# Mutating a minibinder against OrfD

The target is OrfD from Brachyspira hyodysenteriae.

Target sequence: MYLPIAEKKKQQLIAKYNIEKEIIALENVILNKPSIIETDQFYTINGHKFPIYKRSSSAIFSSNICLKDQLILFFIRCNDKVLFTDIKFEE

Starting minibinder: SEEELRKMSRSELTRHAINAKRAGYTLEVQAYSQVLIYKEALDEEDEEHEEAREAWRRNLRQAYRELARLRRLRRQGGQGQGQAQAQQ

A model of the two together, with the target as the first chain:
């Protein structure tokens, strides 16, 4: 499940780079409870702060962009569920 | 073949993905990416997360199977349809 803003960014990246299958693979990695990297940022829901986690992959070959490009998903864990809060494809 | 793909390192798979991208084989590129994403997860996650690792192994097996299928279709398209159909 994605925040509305993050879902919009996801659809923009799919339209620009045709990377929907790559995004789904990274989502599946995250949904199976891996070790994660905590950011120093928080997402607030109804006055409750949730640490924002991230996971990335550089295995995306969707454009003429350099192989150093990274797909990054940001998420929180709430009630044993994952909520995706942001998505970036750097470069 | 699928067996040959499973023996490839992440570096080799990356090189093949780049070549497929340059040649315009979009579906094949996506299949390489999925293989690499699951391999990265398996290489980074230790044995204490066995349920996650088992799920990723299943996903990886299916990704290898799909990649092998796409590579065969590309080769058969270059050789002619009649002979490729007879082998299936």
């Amino acid at each position: 499940m994605y925040l509305p803003i993050a879902e919009k960014k996801k659809q923009q990246l799919i339209a620009k780079y045709n990377i929907e299958k790559e995004i789904i693979a990274l989502e599946n990695v995250i949904l199976n409870k891996p070790s994660i990297i905590e950011t120093d940022q928080f997402y607030t829901i109804n006055g409750h702060k949730f640490p924002i986690y991230k996971r990335s992959s550089s295995a995306i070959f969707s454009s003429n962009i350099c192989l150093k490009d990274q797909l990054i998903l940001f998420f929180i864990r709430c009630n044993d569920k994952v909520l995706f809060t942001d998505i970036k494809f750097e470069e | 073949s699928e067996e040959e793909l499973r023996k490839m390192s992440r570096s080799e798979l990356t090189r093949h993905a780049i070549n497929a991208k340059r040649a315009g084989y979009t579906l094949e590129v996506q299949a390489y990416s999925q293989v690499l994403i699951y391999k990265e997860a398996l290489d980074e996650e230790d044995e204490e997360h066995e349920e996650a690792r088992e799920a990723w192994r299943r996903n990886l097996r299916q990704a290898y199977r799909e990649l092998a299928r796409l590579r065969r279709l590309r080769r058969q398209g270059g050789q002619g349809q009649g002979q490729a159909q007879a082998q299936q």

Every structure and binding change here is a computed prediction, and none has been measured.

## 1. Ile18 to Pro, Leu36 to Gln, Glu45 to Leu

Binder Ile18 and Leu36 both rest against target Phe61, while binder Glu45 hydrogen-bonds to target Ser35 and pairs with target Arg55. If tested, this mutant is predicted to come out far behind the starting design, which stays the parent.

No reliable pose emerges. Proline in a helix, a polar group beside an aromatic ring and a lost salt bridge are all plausible causes.

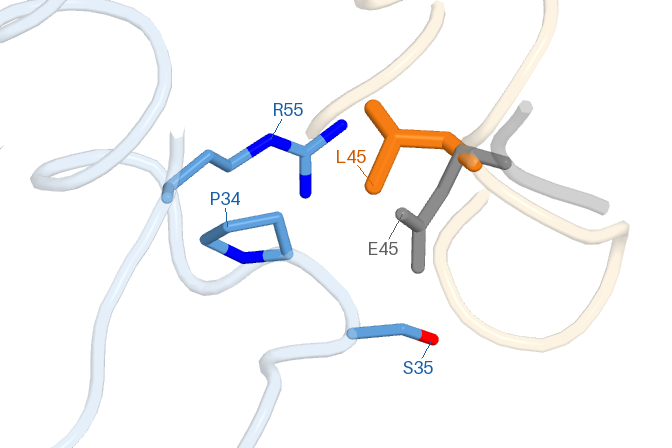
Glu45 to Leu, overlaid on the parent's pose, with the old side chain gray, the new one orange and target Pro34, Ser35 and Arg55 blue. Throughout, dashed lines are the polar contacts of just the one model drawn; only those that persist from model to model count as bonds in the text.

## 2. Ser33 to Val, Gln34 to Ala, Glu40 to Val

These residues on binder helix 3 hydrogen-bond to the target's Ala59 backbone, Lys21 backbone and Ser57, respectively. According to the structural model, the mutations sharply decrease binding.

The binder cannot be placed with confidence. None of the new side chains can hydrogen-bond, which may leave the helix poorly anchored.

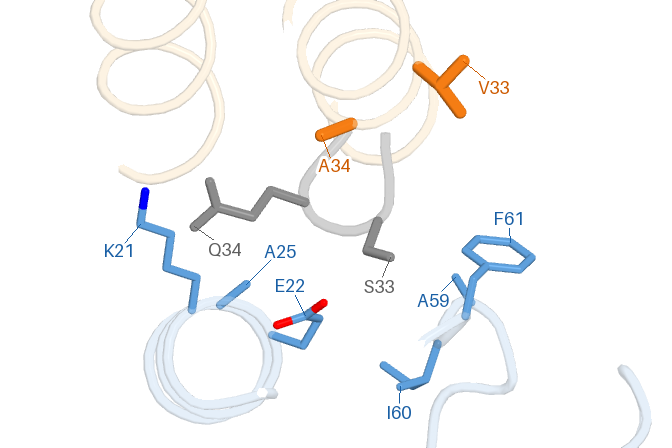
Ser33 to Val and Gln34 to Ala, overlaid on the parent's pose near target Lys21, Glu22 and Ala59.

## 3. Lys21 to Val, Glu45 to Ser, His49 to Trp

Binder Lys21 lies along target Phe61 to Ser63 and bonds to that loop's backbone. Binder Glu45 pairs with target Arg55, and binder His49 grazes target Lys33 to Ser35. The mutant is predicted to engage the target far less strongly than the parent.

Its pose is uncertain. Valine and serine probably lack the reach of the residues they replace, but no single mutation can be blamed.

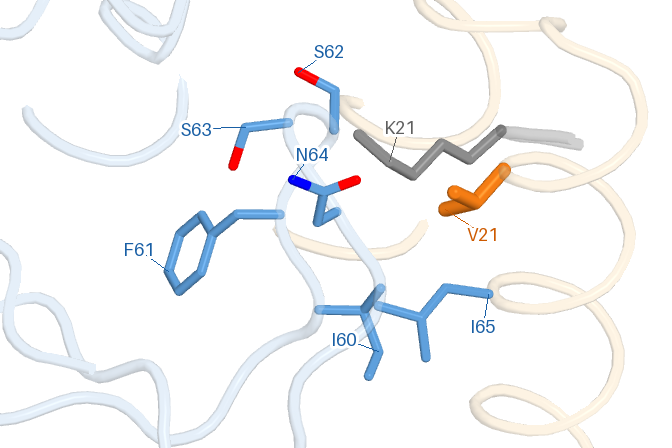
Lys21 to Val beside target Phe61, Ser62 and Ser63.

## 4. Trp56 to Leu

Consider Trp56 to Leu on binder helix 4, where the indole touches target Val29, Asn32 and Pro34. Relative to the parent, predicted affinity is raised, and this mutant becomes the new parent.

Leucine keeps only the Val29 contact, and binder Ile18 and Ala52 lose their packing against target Leu67 and Asn32, respectively. These losses don't explain a gain, though a smaller hydrophobic side chain may fit more easily.

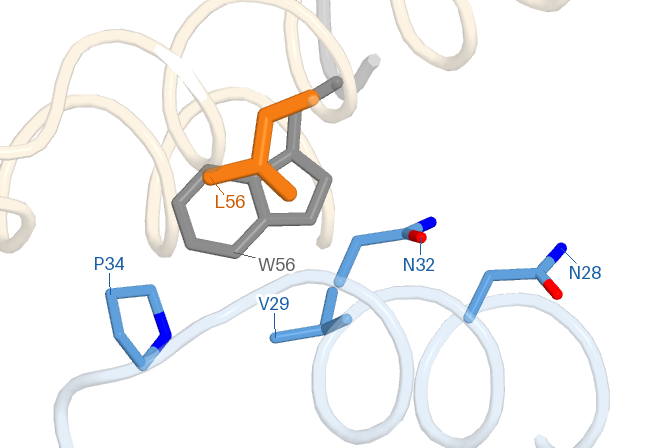
Trp56 to Leu beside target Val29, Asn32 and Pro34.

## 5. His49 to Tyr

In this parent, binder loop residue His49 leans on target Pro34. Carrying tyrosine there, the binder is impaired in modelled binding, so the parent stays.

Tyr49 finds no consistent partner, which may account for the drop. Nearby, target Lys33 loses its salt bridge to binder Glu45 and sits close to the positive binder Arg53, while binder Leu56 gains target Asn32.

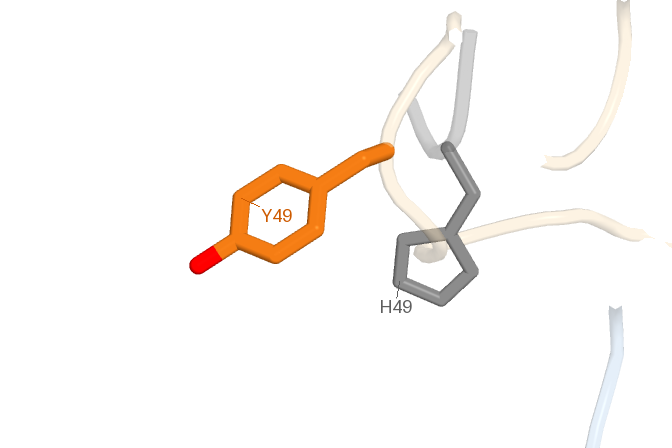
His49 to Tyr, with the parent overlaid on the new pose and no target residue close enough to draw.

## 6. Ala52 to Asp

Ala52, on binder helix 4, only brushes target Asn32, Lys33 and Pro34. If tested, the aspartate mutant is expected to fall behind the parent.

Asp52 sits against Asn32 and Pro34, and the contacts around target Lys33 shift as in mutant 5. A likely cost is taking a carboxylate partly out of water without giving it a salt bridge.

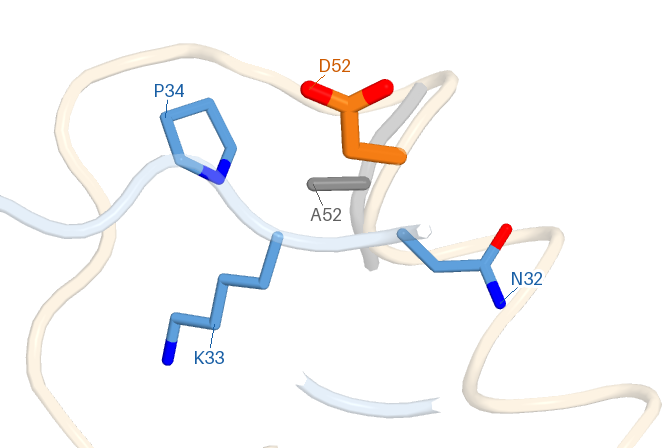
Ala52 to Asp beside target Asn32, Lys33 and Pro34.

## 7. Thr26 to Leu, Gln30 to Asn, Ser33 to Val

On binder helix 3, Thr26 grazes target Asn18, Gln30 bonds to that residue's backbone, and Ser33 bonds to the backbone of target Ala59. The structural model has these mutations greatly decreasing binding.

Both backbone bonds disappear, although Asn30 gains one to target Glu22, and Leu26 makes no lasting contact. Binder Thr14 and Leu36 also come off target Phe61, suggesting that the disturbance spreads to the packing around that ring.

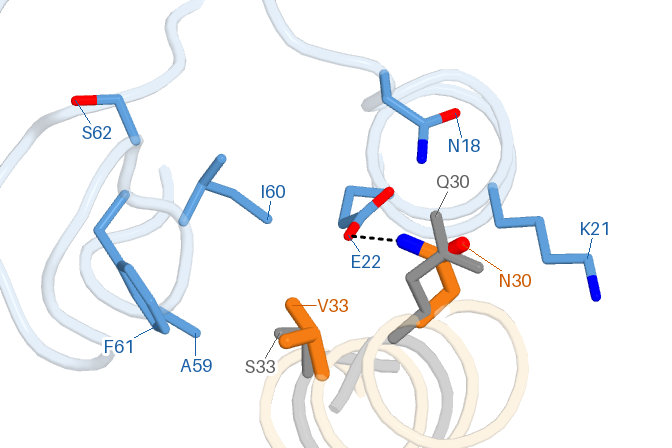
Ser33 to Val and Gln30 to Asn near target Asn18, Glu22, Ala59 and Phe61.

## 8. Ala52 to Gly, Ala55 to Gln

Both binder alanines face target Asn32, Ala52 loosely and Ala55 in direct contact. The double mutant is predicted to engage the target more strongly than the parent, and it takes over that role.

Gly52 hardly reaches Asn32, while binder Gln55 and Leu56 both lie against it, and binder Asp46 meets target Lys33. Less bulk at 52 or a longer polar side chain at 55 may seat helix 4 better. Binder Glu45 again loses Lys33 as binder Arg53 approaches it, so that shift alone can't explain mutants 5 and 6.

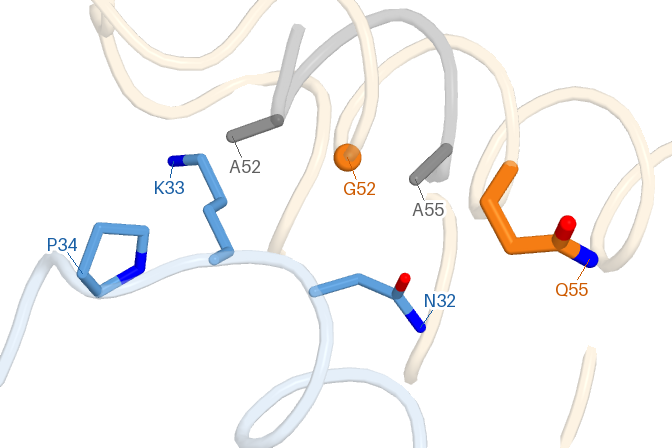
Ala52 to Gly and Ala55 to Gln beside target Asn32, Lys33 and Pro34.

## 9. His49 to Tyr

Consider His49 to Tyr again, now alongside Gly52 and Gln55, with the binder's histidine still on target Pro34. Predicted affinity is neither clearly raised nor lowered, and the parent is kept.

This time tyrosine reaches target Lys33 and Pro34, perhaps because the changes in helix 4 make room. Elsewhere, binder Glu40 gains a hydrogen bond and binder Gln34 loses one. The same mutation can fare differently in a different background.

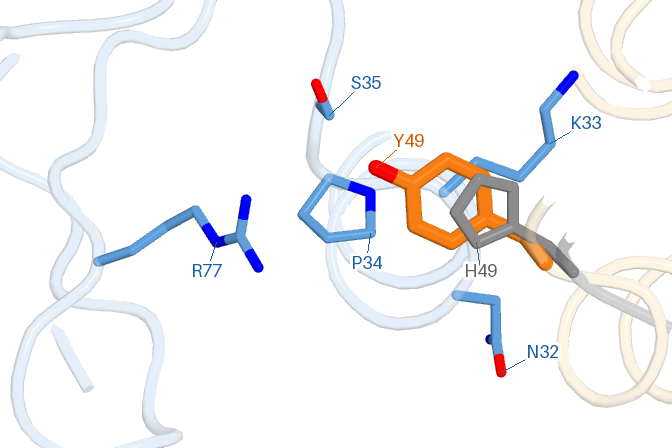
His49 to Tyr near target Lys33, Pro34 and Ser35.

## 10. Ser1 to Gly, His49 to Tyr, Asn59 to Ile

In the binder, Ser1 has no regular target contact, His49 touches target Pro34, and Asn59 skims target Asn28 and Asn32. Carrying all three mutations, the binder is improved in predicted binding and becomes the parent.

Tyr49 again covers target Lys33 and Pro34, and binder Lys21 regains a bond to the target Phe61 backbone. Since tyrosine alone is neutral, the gain seems to need Gly1 or Ile59, yet neither adds a contact that explains it.

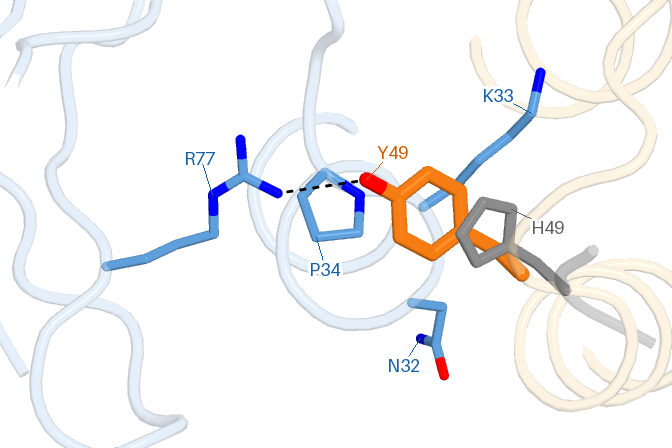
His49 to Tyr near target Asn32, Lys33 and Pro34.

## 11. Glu40 to Tyr, Tyr49 to Val

Binder Glu40 now just reaches target Ser57, while binder Tyr49 lies on target Lys33 and Pro34. If tested, this pair is predicted to trail the parent.

Tyr40 only grazes target Ser58, Val49 has no stable contact, and binder Lys21 and Ser33 lose hydrogen bonds. Valine is probably too short to replace the ring, though Tyr40 may share the blame.

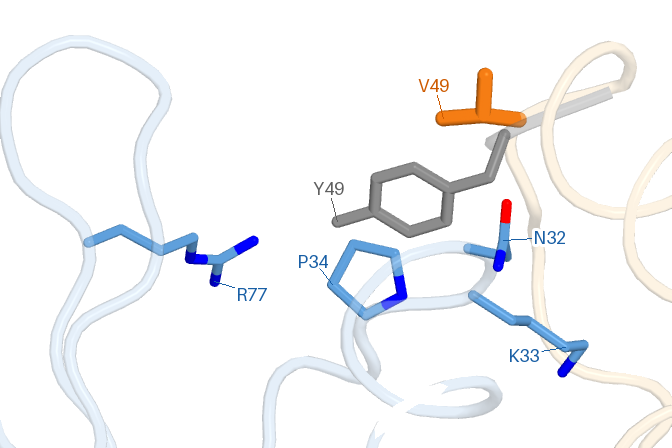
Tyr49 to Val near target Lys33 and Pro34.

## 12. Ser33 to Asp, Tyr38 to His

Binder Ser33 now hydrogen-bonds to target Glu22 and the target Phe61 backbone. Binder Tyr38 spans target Ala25, Asn28 and Val29, bonding to Asn28. According to the structural model, mutating both decreases binding by a wide margin.

Asp33 makes hydrogen bonds to target Phe61 and Ser62 but puts its negative charge beside Glu22. His38 retains only Ala25. Repulsion and lost packing likely outweigh the added bonds.

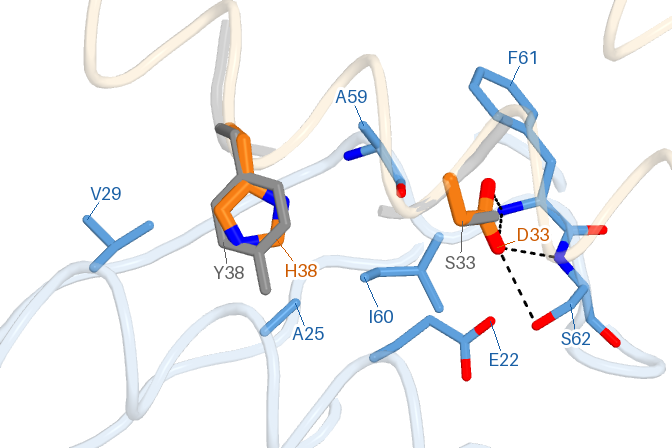
Ser33 to Asp and Tyr38 to His near target Glu22, Ala25, Val29 and Phe61.

## 13. Tyr38 to Phe, Glu40 to Asp

Binder Tyr38 hydrogen-bonds to target Asn28, and binder Glu40 is at the edge of contact with target Ser57. This mutant is predicted to engage the target much more weakly than the parent.

There is no dependable pose to inspect. The missing tyrosine hydroxyl is a natural suspect, but aspartate is also a poorer helix former than glutamate, and the two effects can't be separated.

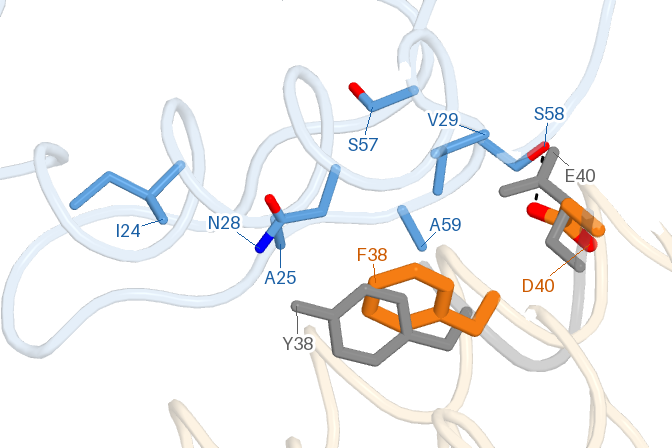
Tyr38 to Phe and Glu40 to Asp near target Ala25, Asn28, Val29 and Ser57.

## 14. Ser33 to Arg, Ile59 to Val

Consider replacing binder Ser33, which links target Glu22 and Phe61, together with binder Ile59, which skims target Asn28 and Asn32. Relative to the parent, computed affinity is greatly lowered.

Arg33 does form a salt bridge with Glu22, but binder Lys21 and Gln34 lose bonds to the target backbone, and Val59 drifts out of steady contact. Arginine may be too bulky here despite its complementary charge.

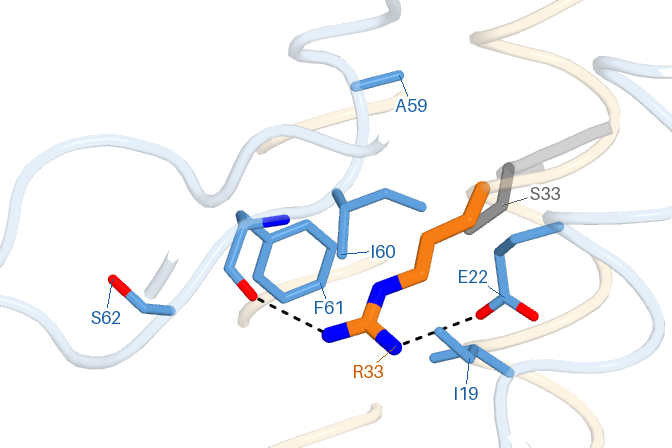
Ser33 to Arg beside target Glu22, Ile60 and Phe61.

## 15. Ala41 to Tyr, Tyr49 to Gln

Binder Ala41 touches target Val29 and bonds through its backbone to target Lys33. Binder Tyr49 covers target Lys33 and Pro34. With both mutations, the binder is predicted to be impaired relative to the parent.

Tyr41 keeps alanine's contacts and adds target Arg55 and a bond to the target Ser56 backbone, while Gln49 holds only Pro34. Losing the ring at 49 or crowding at 41 could outweigh those additions.

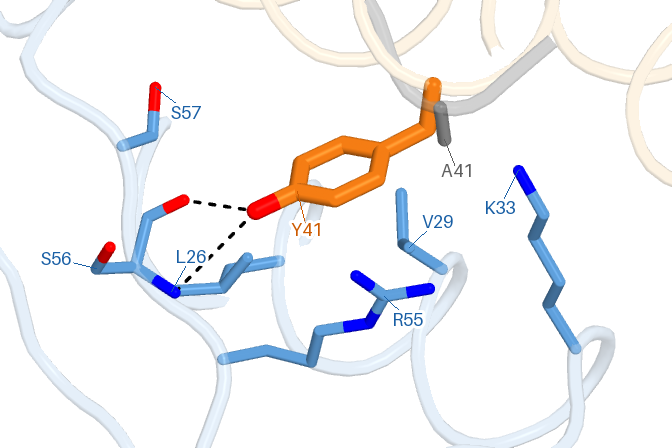
Ala41 to Tyr among target Val29, Lys33, Arg55 and Ser56.

## 16. Gln30 to Glu, Tyr38 to Gln, Leu56 to Ile

In the binder, Gln30 touches target Lys21, Tyr38 spans target Ala25, Asn28 and Val29, and Leu56 meets target Val29 and Asn32. If tested, the mutant is expected to come out behind the parent.

Glu30 stays on Lys21 without forming a salt bridge, Gln38 only bonds to the Ala25 backbone, and Ile56 touches target Asn32 and Lys33. Neither 38 nor 56 now covers Val29, and binder Gln34 loses its hold, so a looser grip on the target helix is the likely cause.

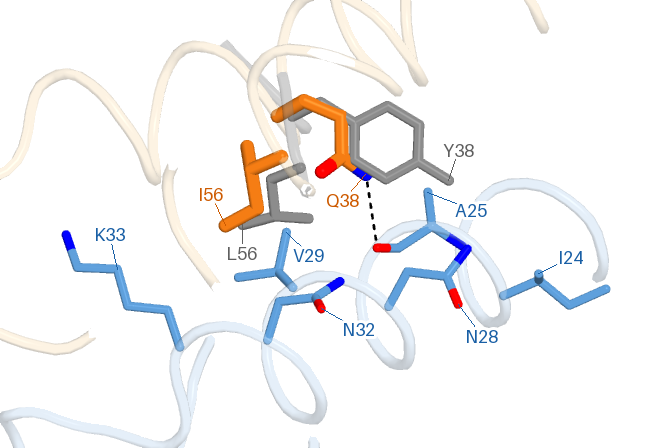
Tyr38 to Gln and Leu56 to Ile near target Ala25, Asn28, Val29 and Asn32.

## The best design and what OrfD wants

Mutant 10 is the best overall, with predicted binding far better than at the start. It carries Ser1 to Gly, His49 to Tyr, Ala52 to Gly, Ala55 to Gln, Trp56 to Leu and Asn59 to Ile.

Final sequence: GEEELRKMSRSELTRHAINAKRAGYTLEVQAYSQVLIYKEALDEEDEEYEEGREQLRRILRQAYRELARLRRLRRQGGQGQGQAQAQQ

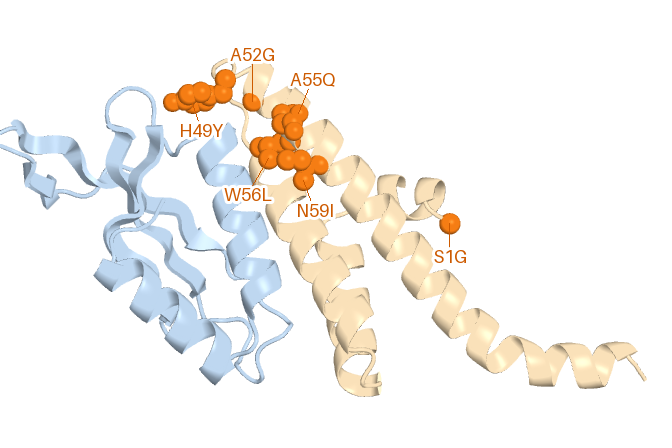
The final complex, with the target pale blue, the binder pale orange and side chains that differ from the start as orange spheres.

The predictions favor keeping the core on binder helices 2 and 3. There, Thr14, Ala17, Ile18, Val29 and Leu36 give target Phe61 mostly nonpolar surroundings, and the long binder Lys21 bonds to that loop's backbone. Binder Gln34, Ile37, Tyr38 and Ala41 follow the target helix from Lys21 to Val29, and binder Glu44 pairs with target Lys33 and Arg55. Binder position 33 appears to need a small, neutral hydrogen-bonding side chain, and 38 a ring with a hydroxyl, although neither is ever mutated alone.

The predicted gains come with changes facing target Val29 to Pro34. On the binder, the predictions favor leucine over tryptophan at 56, glycine at 52 together with glutamine at 55, and then tyrosine at 49 in the company of Gly1 and Ile59.

They disfavor aspartate at binder position 52, and combinations that put valine or a charge at 33, replace Tyr38 or strip the contacts around target Phe61. Extra contacts alone are a poor guide, since several mutants gain them and still lose predicted affinity.